Fitting a nanobody to a mycolicibacterial HNH-motif protein

This site asks a binder to satisfy charged side chains and exposed backbone while also covering aromatic surface, across a helix, loops and short strands. The target is a Mycolicibacterium protein containing an HNH endonuclease signature motif. Every structure and binding outcome here is computed, and none is measured.

Target sequence: MKSTGFPPLVRTLIYERAAGRCERCDEWASDVELHHRRPRGAGGSRRDDTNVPSNGVALCAACHRTVESHRSKAFDDGWLVRQSQSPKDIPVYRRGEWVLLDDEGFMRFVEVEAS

Starting nanobody: QVQLVESGGGSVQAGGSLRLSCAASGNPLTNYVVGWFRQAPGKEREGVAALSTLLGNTYYADSVKGRFTVSLDNAKNTVYLQMNSLKPEDTALYYCAAHNLDDDDSGRFSWDDAYWGQGTQVTVSA

Predicted starting complex, target first:
């Protein structure tokens, strides 16, 4: 069973956006995998925005583990998205910049104001 | 299912320009990430620039940003690396690599699984 849940076109769009590098640490990819920002939960999820580019990020194994083991900071930085939120509305601190990810595989830079 | 051949290397004085070509055969580069890498003698191979062929996303290492430009010519199935304002520290063997995004059923990406060219030498004299 495939573990990603993203359809082939969506996987392509996420890897296109990543351009061969981890989206968090910016390292050239040696073992990059796809991460759902809003977790699917046990048994998966049938929400319309679970398996779309705004909910997926390409992470190296080390960053993937870090995001999952340091959840409070991951939520603060947008690598995790709460079940009550929509991924396209939550900025992520990607490669040193705050961005909003869209469902077409693009992103735009945003300002995240200090409090 | 793609074969890559680099060309355009050579010797140039500092401040000069070169354009490297990475010509692909076998399949169109329609859903690939293409990377340019370089390795100087006694150093580790490092990534220089990358281009995603479907949407045109690009990336540049800090050491070359503003001086190098990566581009794709779909008609020629060729990726270029335009290198301007060359410095002696740019001297290296330059490789292109292409990773097919359509073949990845595992949800993983690694440059170790890419198609690689044989490299082209760039030498920049002071």
């Amino acid at each position: 069973m495939k573990s990603t849940g993203f359809p082939p076109l969506v996987r392509t769009l996420i890897y296109e956006r990543a351009a061969g590098r981890c989206e968090r640490c910016d390292e050239w990819a040696s073992d990059v995998e796809l991460h759902h920002r809003r977790p699917r939960g046990a048994g998966g999820s049938r929400r319309d925005d679970t398996n779309v580019p705004s909910n997926g990020v390409a992470l190296c194994a080390a960053c993937h583990r870090t995001v999952e083991s340091h959840r409070s900071k991951a939520f603060d930085d947008g690598w995790l998205v709460r079940q009550s939120q929509s991924p396209k509305d939550i900025p992520v601190y990607r490669r040193g910049e705050w961005v909003l990810l869209d469902d077409e595989g693009f992103m735009r830079f945003v300002e995240v104001e200090a409090s | 299912q793609v074969q890559l051949v680099e060309s355009g290397g050579g010797s140039v004085q500092a401040g000069g320009s070169l354009r490297l070509s990475c010509a692909a055969s076998g399949n169109p580069l329609t859903n690939y990430v293409v990377g340019w890498f370089r390795q100087a003698p006694g150093k580790e191979r490092e990534g220089v620039a990358a281009l995603s062929t479907l949407l045109g996303n690009t990336y540049y290492a800090d050491s070359v940003k503003g001086r190098f430009t990566v581009s794709l010519d779909n008609a020629k199935n060729t990726v270029y690396l335009q290198m301007n304002s060359l410095k002696p520290e740019d001297t290296a063997l330059y490789y292109c690599a292409a990773h097919n995004l359509d073949d990845d059923d595992s949800g993983r990406f690694s440059w170790d699984d890419a198609y690689w060219g044989q490299g082209t030498q760039v030498t920049v004299s002071a």

Residues are numbered sequentially along each chain, not by an antibody scheme. Each trial makes one substitution in the template, the best design so far.

The predicted affinity conferred by F109S falls far below the template's. In CDR3, F109 packs against target Y15, G20 and A29 and pairs its backbone with target V32. With serine, no reliable complex emerges, suggesting that the ring is needed to seat this loop.

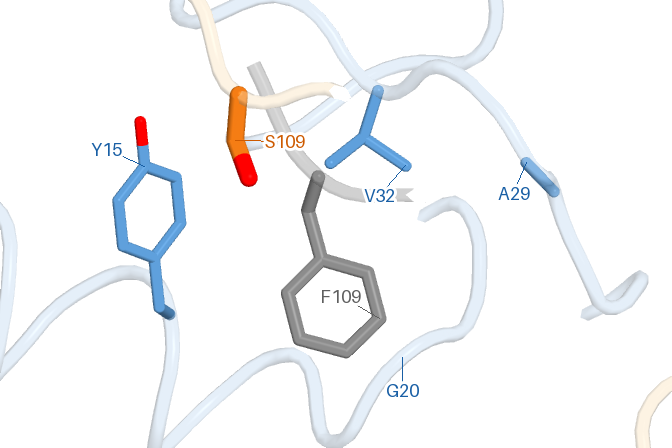
F109S beside target Y15, G20, A29 and V32, with the old side chain gray, the new one orange and target residues blue. Here and below, any dashes link polar atoms that lie close in one sampled model; the text follows the consensus of the predictions, so the two can differ.

The S52R variant is predicted to be a much weaker binder. S52, in CDR2, lies against the target's helical E16 and hydrogen-bonds to its side chain and backbone. Arginine would complement the charge, yet its placement is uncertain, probably because it is too long for this close approach.

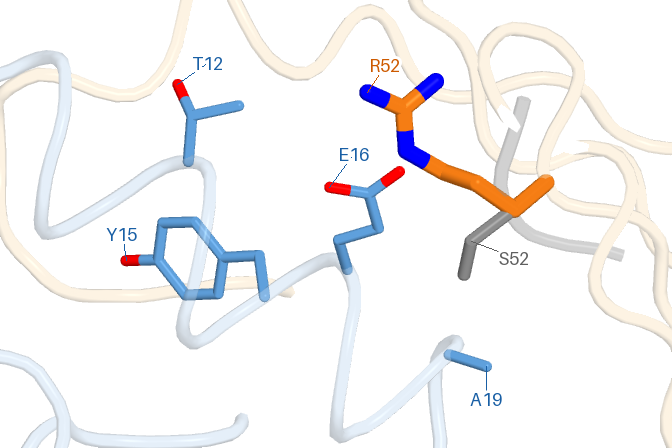
S52R with target T12, Y15, E16 and A19.

In this model, T53I appears to leave the nanobody worse at binding. T53, also in CDR2, reaches target E16 through a backbone hydrogen bond. Isoleucine retains that backbone, so the contact doesn't explain why the variant has no dependable binding mode.

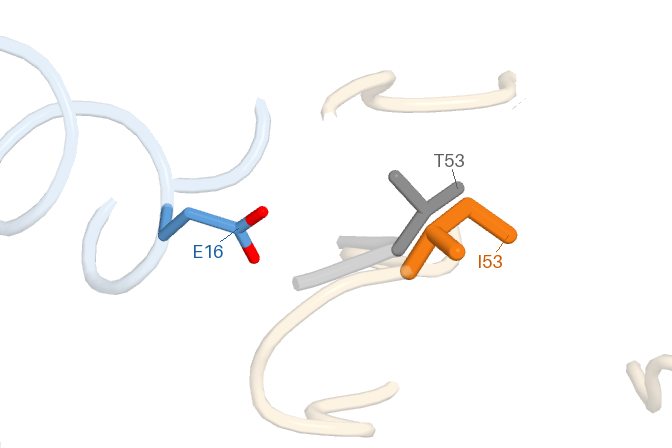
T53I near target E16.

The L54I form is also predicted to perform worse than the template. L54 packs against target E16 and hydrogen-bonds to it through the backbone. The isomer cannot be placed confidently, perhaps because branching nearer the backbone disturbs the CDR2 turn.

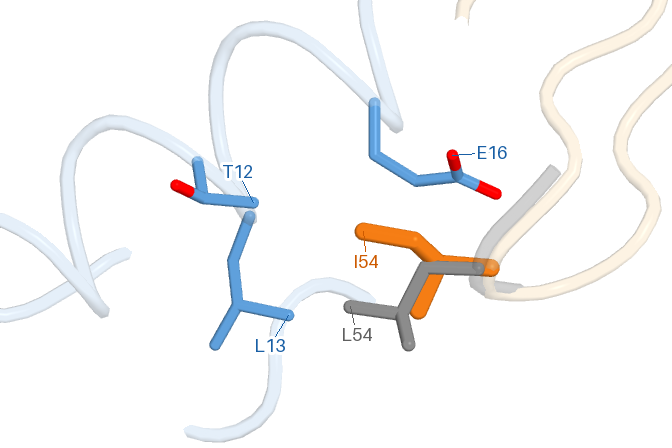
L54I with target T12, L13 and E16.

The N31S variant is predicted to bind more avidly than the template. N31, in CDR1, only grazes target T12, and serine makes no lasting target contact, so the contacts leave the gain unexplained. N31S is carried forward.

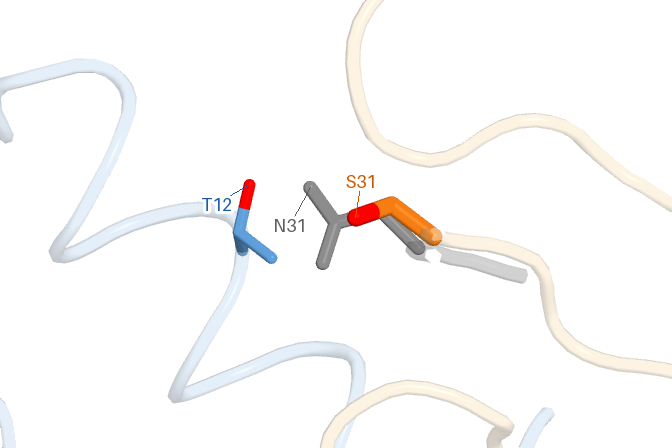
N31S near target T12.

W111H is predicted to impair binding severely. This CDR3 tryptophan hydrogen-bonds to the backbone of target G20 and packs against G20 and W28. Histidine leaves the complex ill-defined, presumably because its smaller ring cannot supply the same reach and surface.

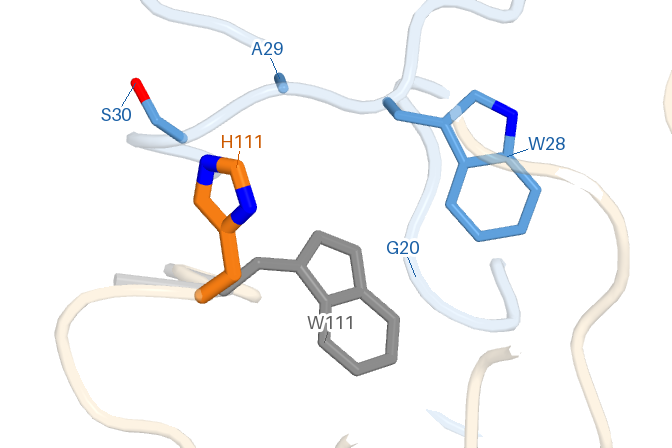
W111H, laid onto the template's pose, with target G20, W28, A29 and S30.

The computed affinity conferred by R108K roughly equals the template's. In CDR3, R108 forms salt bridges with target D31 and E33, whereas lysine merely brushes target Y15, V32 and E33. Those bridges may therefore contribute less than their appearance suggests. The template keeps arginine.

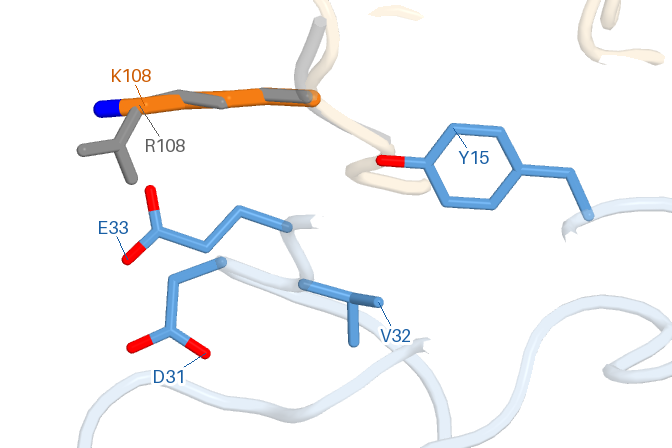
R108K with target Y15, D31, V32 and E33.

The D104Q variant, built from the same template, is the stronger predicted binder. D104, in CDR3, has only a glancing contact with target R11, while the longer, neutral glutamine packs against target Y15. Elsewhere, the backbones of binder G56 and N57 gain hydrogen bonds to target E16, and binder D102 gains one to target T12. Binder T53 loses its bond to E16, and L101 its packing on T12. The benefit may come from this wider adjustment as well as the new packing. D104Q joins the template.

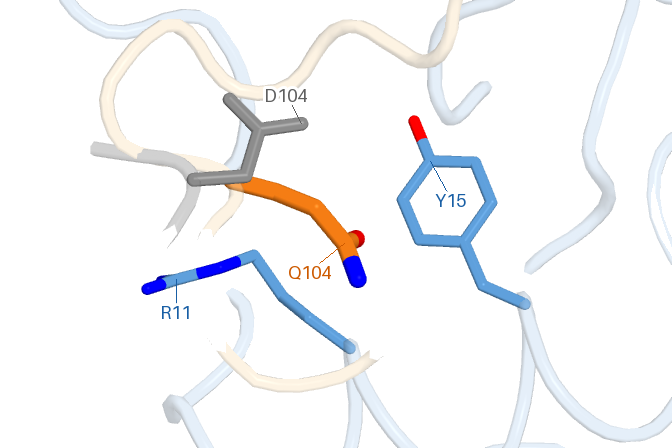
D104Q with target R11 and Y15.

In this model, S52N appears to make binding far worse. Serine here packs against target E16 and hydrogen-bonds to its backbone. Asparagine can hydrogen-bond too, but gives no convincing arrangement, so even a modest increase in size seems too much.

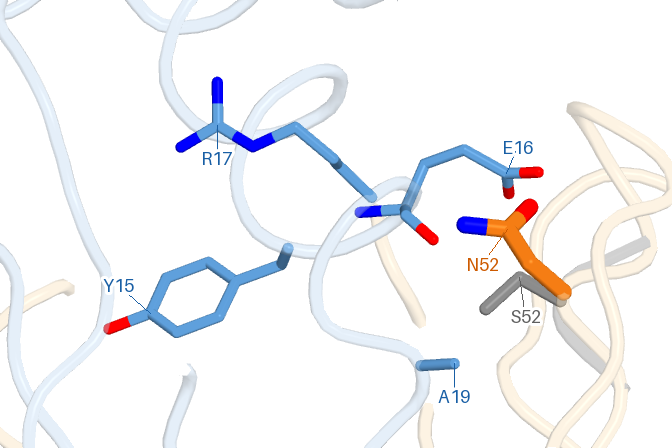
S52N, laid onto the template's pose, with target Y15, E16, R17 and A19.

The S110R form is expected to perform far worse than the template. S110, in CDR3, rests on target S30 and hydrogen-bonds to its backbone. Arginine packs against target S30 and D31 but loses that bond and forms no salt bridge. Binder N57 also loses hydrogen bonds to target E16, and R108 its packing on target E33, although L101 regains target T12. The long side chain seems to unsettle the wider interface.

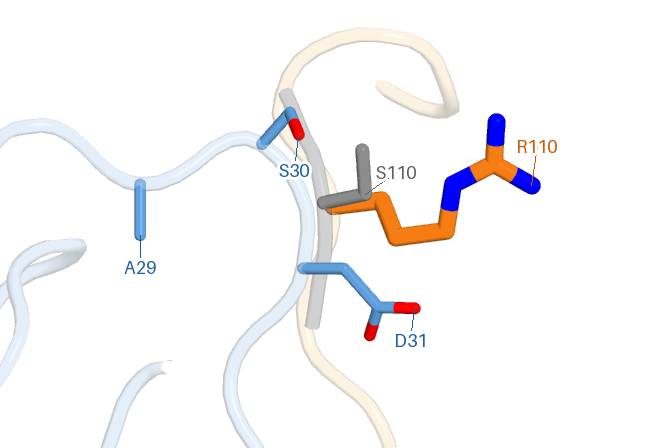
S110R with target A29, S30 and D31.

The F109Y variant is predicted to bind far less avidly. Phenylalanine fits against target Y15, G20 and A29, and adding just a hydroxyl leaves no trustworthy pose. Taken with the serine result, this suggests a snug space that needs filling but cannot accommodate a polar tip.

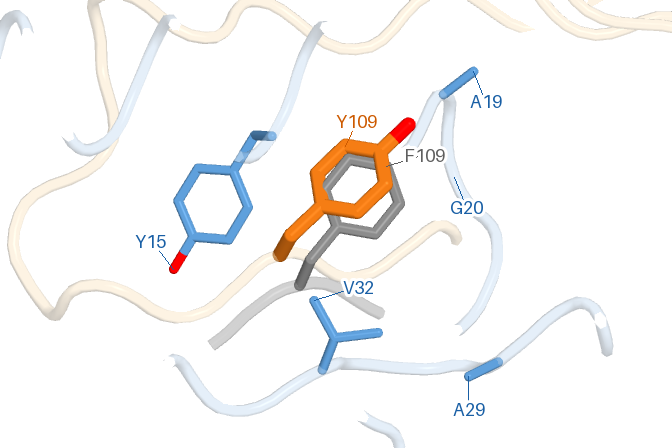
F109Y with target Y15, A19, G20, A29 and V32.

S52K sharply impairs predicted binding. Serine's close contact with target E16 gives way to an unresolved complex. Arginine, asparagine and lysine are all larger than serine, so crowding is the simplest shared explanation.

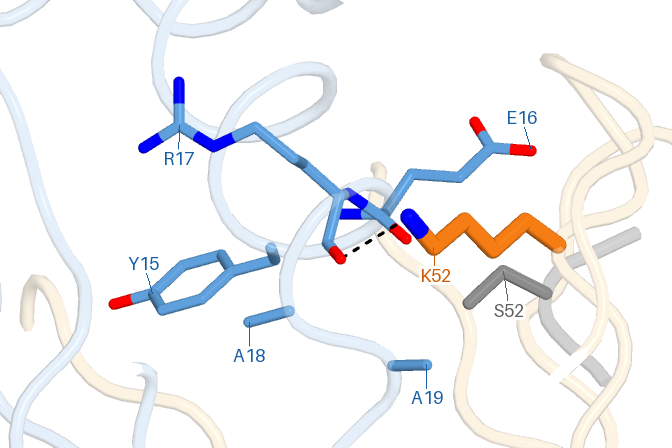
S52K with target Y15, E16, R17, A18 and A19.

The modelled affinity conferred by W111K trails the template's by a wide margin. In the current template, tryptophan covers target G20, W28 and A29, with hydrogen bonds to the G20 and A29 backbones. Lysine, like histidine, yields no credible placement. It can donate hydrogen bonds, but the broad, rigid indole seems to matter.

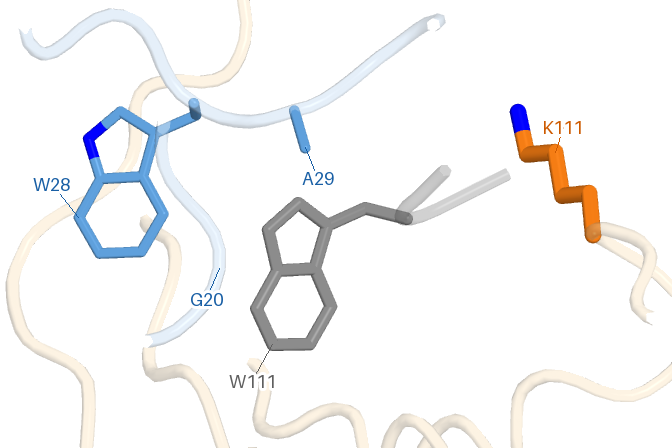
W111K, laid onto the template's pose, with target G20, W28 and A29.

The N57F variant is a stronger predicted binder than the template. N57, in CDR2, hydrogen-bonds to the side chain and backbone of target E16. Phenylalanine trades those bonds for packing against target E16, R17, F106 and M107, spanning helix and strand. Binder S52 and T53 regain hydrogen bonds to E16 as G56 loses its own, and binder L55 now packs against target L13. The ring plausibly buries nonpolar surface while its neighbors keep the glutamate satisfied. N57F is retained.

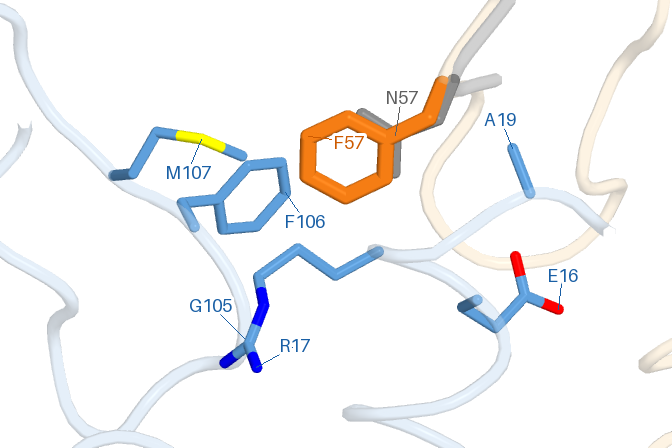
N57F with target E16, R17, A19, G105, F106 and M107.

In this model, Y59Q appears to leave binding about unchanged. Y59, in CDR2, packs against target R21 and W28. Glutamine contacts target A19 and R21 instead, and the backbone of binder Y60 gains a hydrogen bond to R21, perhaps offsetting the lost aromatic contact. Tyrosine stays.

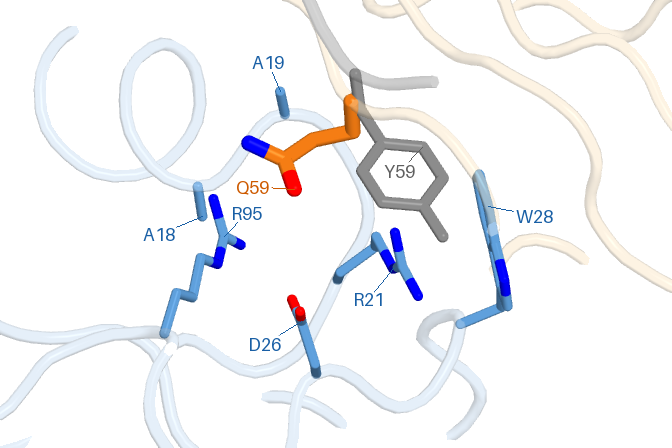
Y59Q with target A19, R21, D26 and W28.

The L55I form is predicted to perform worse than the template. In CDR2, L55 packs against target L13, E16, G105 and F106. Isoleucine keeps most of this, along with the backbone hydrogen bond to E16, but loses G105. Leucine's more distant branch probably reaches the strand better.

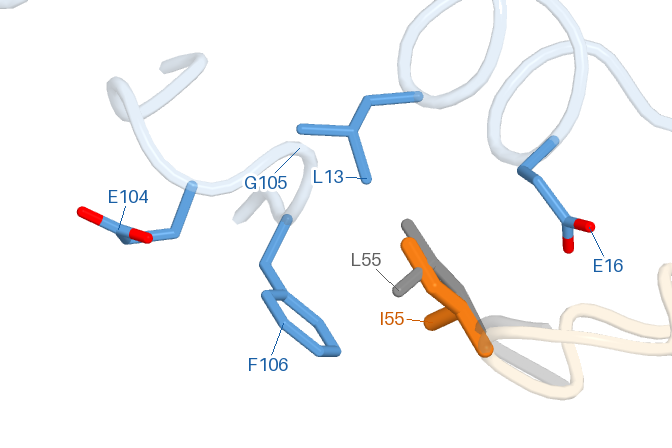
L55I with target L13, E16, G105 and F106.

The G107L variant is expected to bind about as well as the template. In CDR3, G107 makes a backbone hydrogen bond to target Y15. Leucine loses it and only skims target K2, Y15, V32 and E33, so there seems to be room here but little to grip. Glycine is kept.

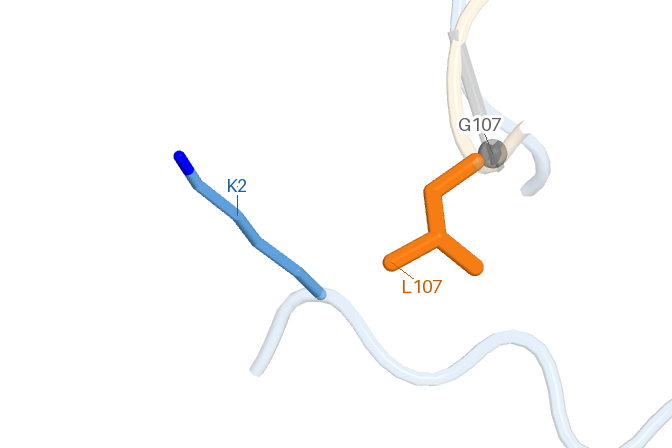
G107L near target K2.

The best design carries N31S, D104Q and N57F. Its predicted binding is far better than the starting nanobody's, and its interface is modelled with confidence, with binder Q104 now hydrogen-bonding to target R11.

Final nanobody: QVQLVESGGGSVQAGGSLRLSCAASGNPLTSYVVGWFRQAPGKEREGVAALSTLLGFTYYADSVKGRFTVSLDNAKNTVYLQMNSLKPEDTALYYCAAHNLDDQDSGRFSWDDAYWGQGTQVTVSA

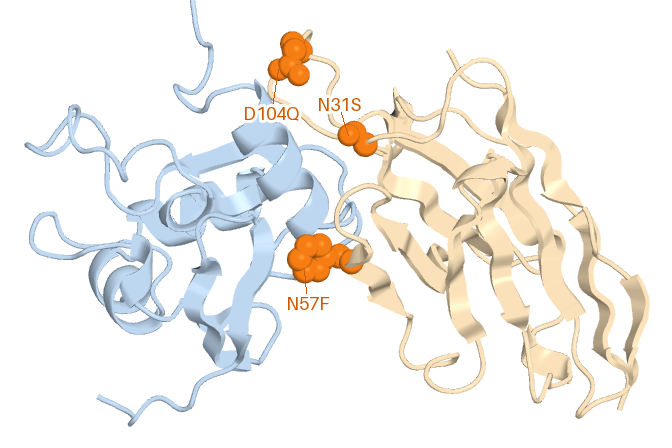
The final complex, with the target pale blue, the binder pale orange and side chains that differ from the start as orange spheres.

For this target, the predictions favor a CDR2 that wraps E16 with a small serine at binder position 52 and backbone hydrogen bonds from positions 53 to 55. Threonine at 53 and leucine at 54 and 55 are preferred to isoleucine, and phenylalanine at 57 extends the packing to target F106 and M107.

In CDR3, they favor phenylalanine at 109 against target Y15, G20 and A29, serine at 110 on the target S30 backbone, and tryptophan at 111 over target G20 and W28. Glutamine is preferred to aspartate at binder position 104, as is serine to asparagine at 31 in CDR1, while 59, 107 and 108 tolerate the alternatives tried. The changes to avoid, by these predictions, are extra bulk at 52 or 110, a smaller or hydroxylated side chain at 109, and loss of the indole at 111. Adding positive charge near the target's acidic residues appears to be no substitute for a close fit.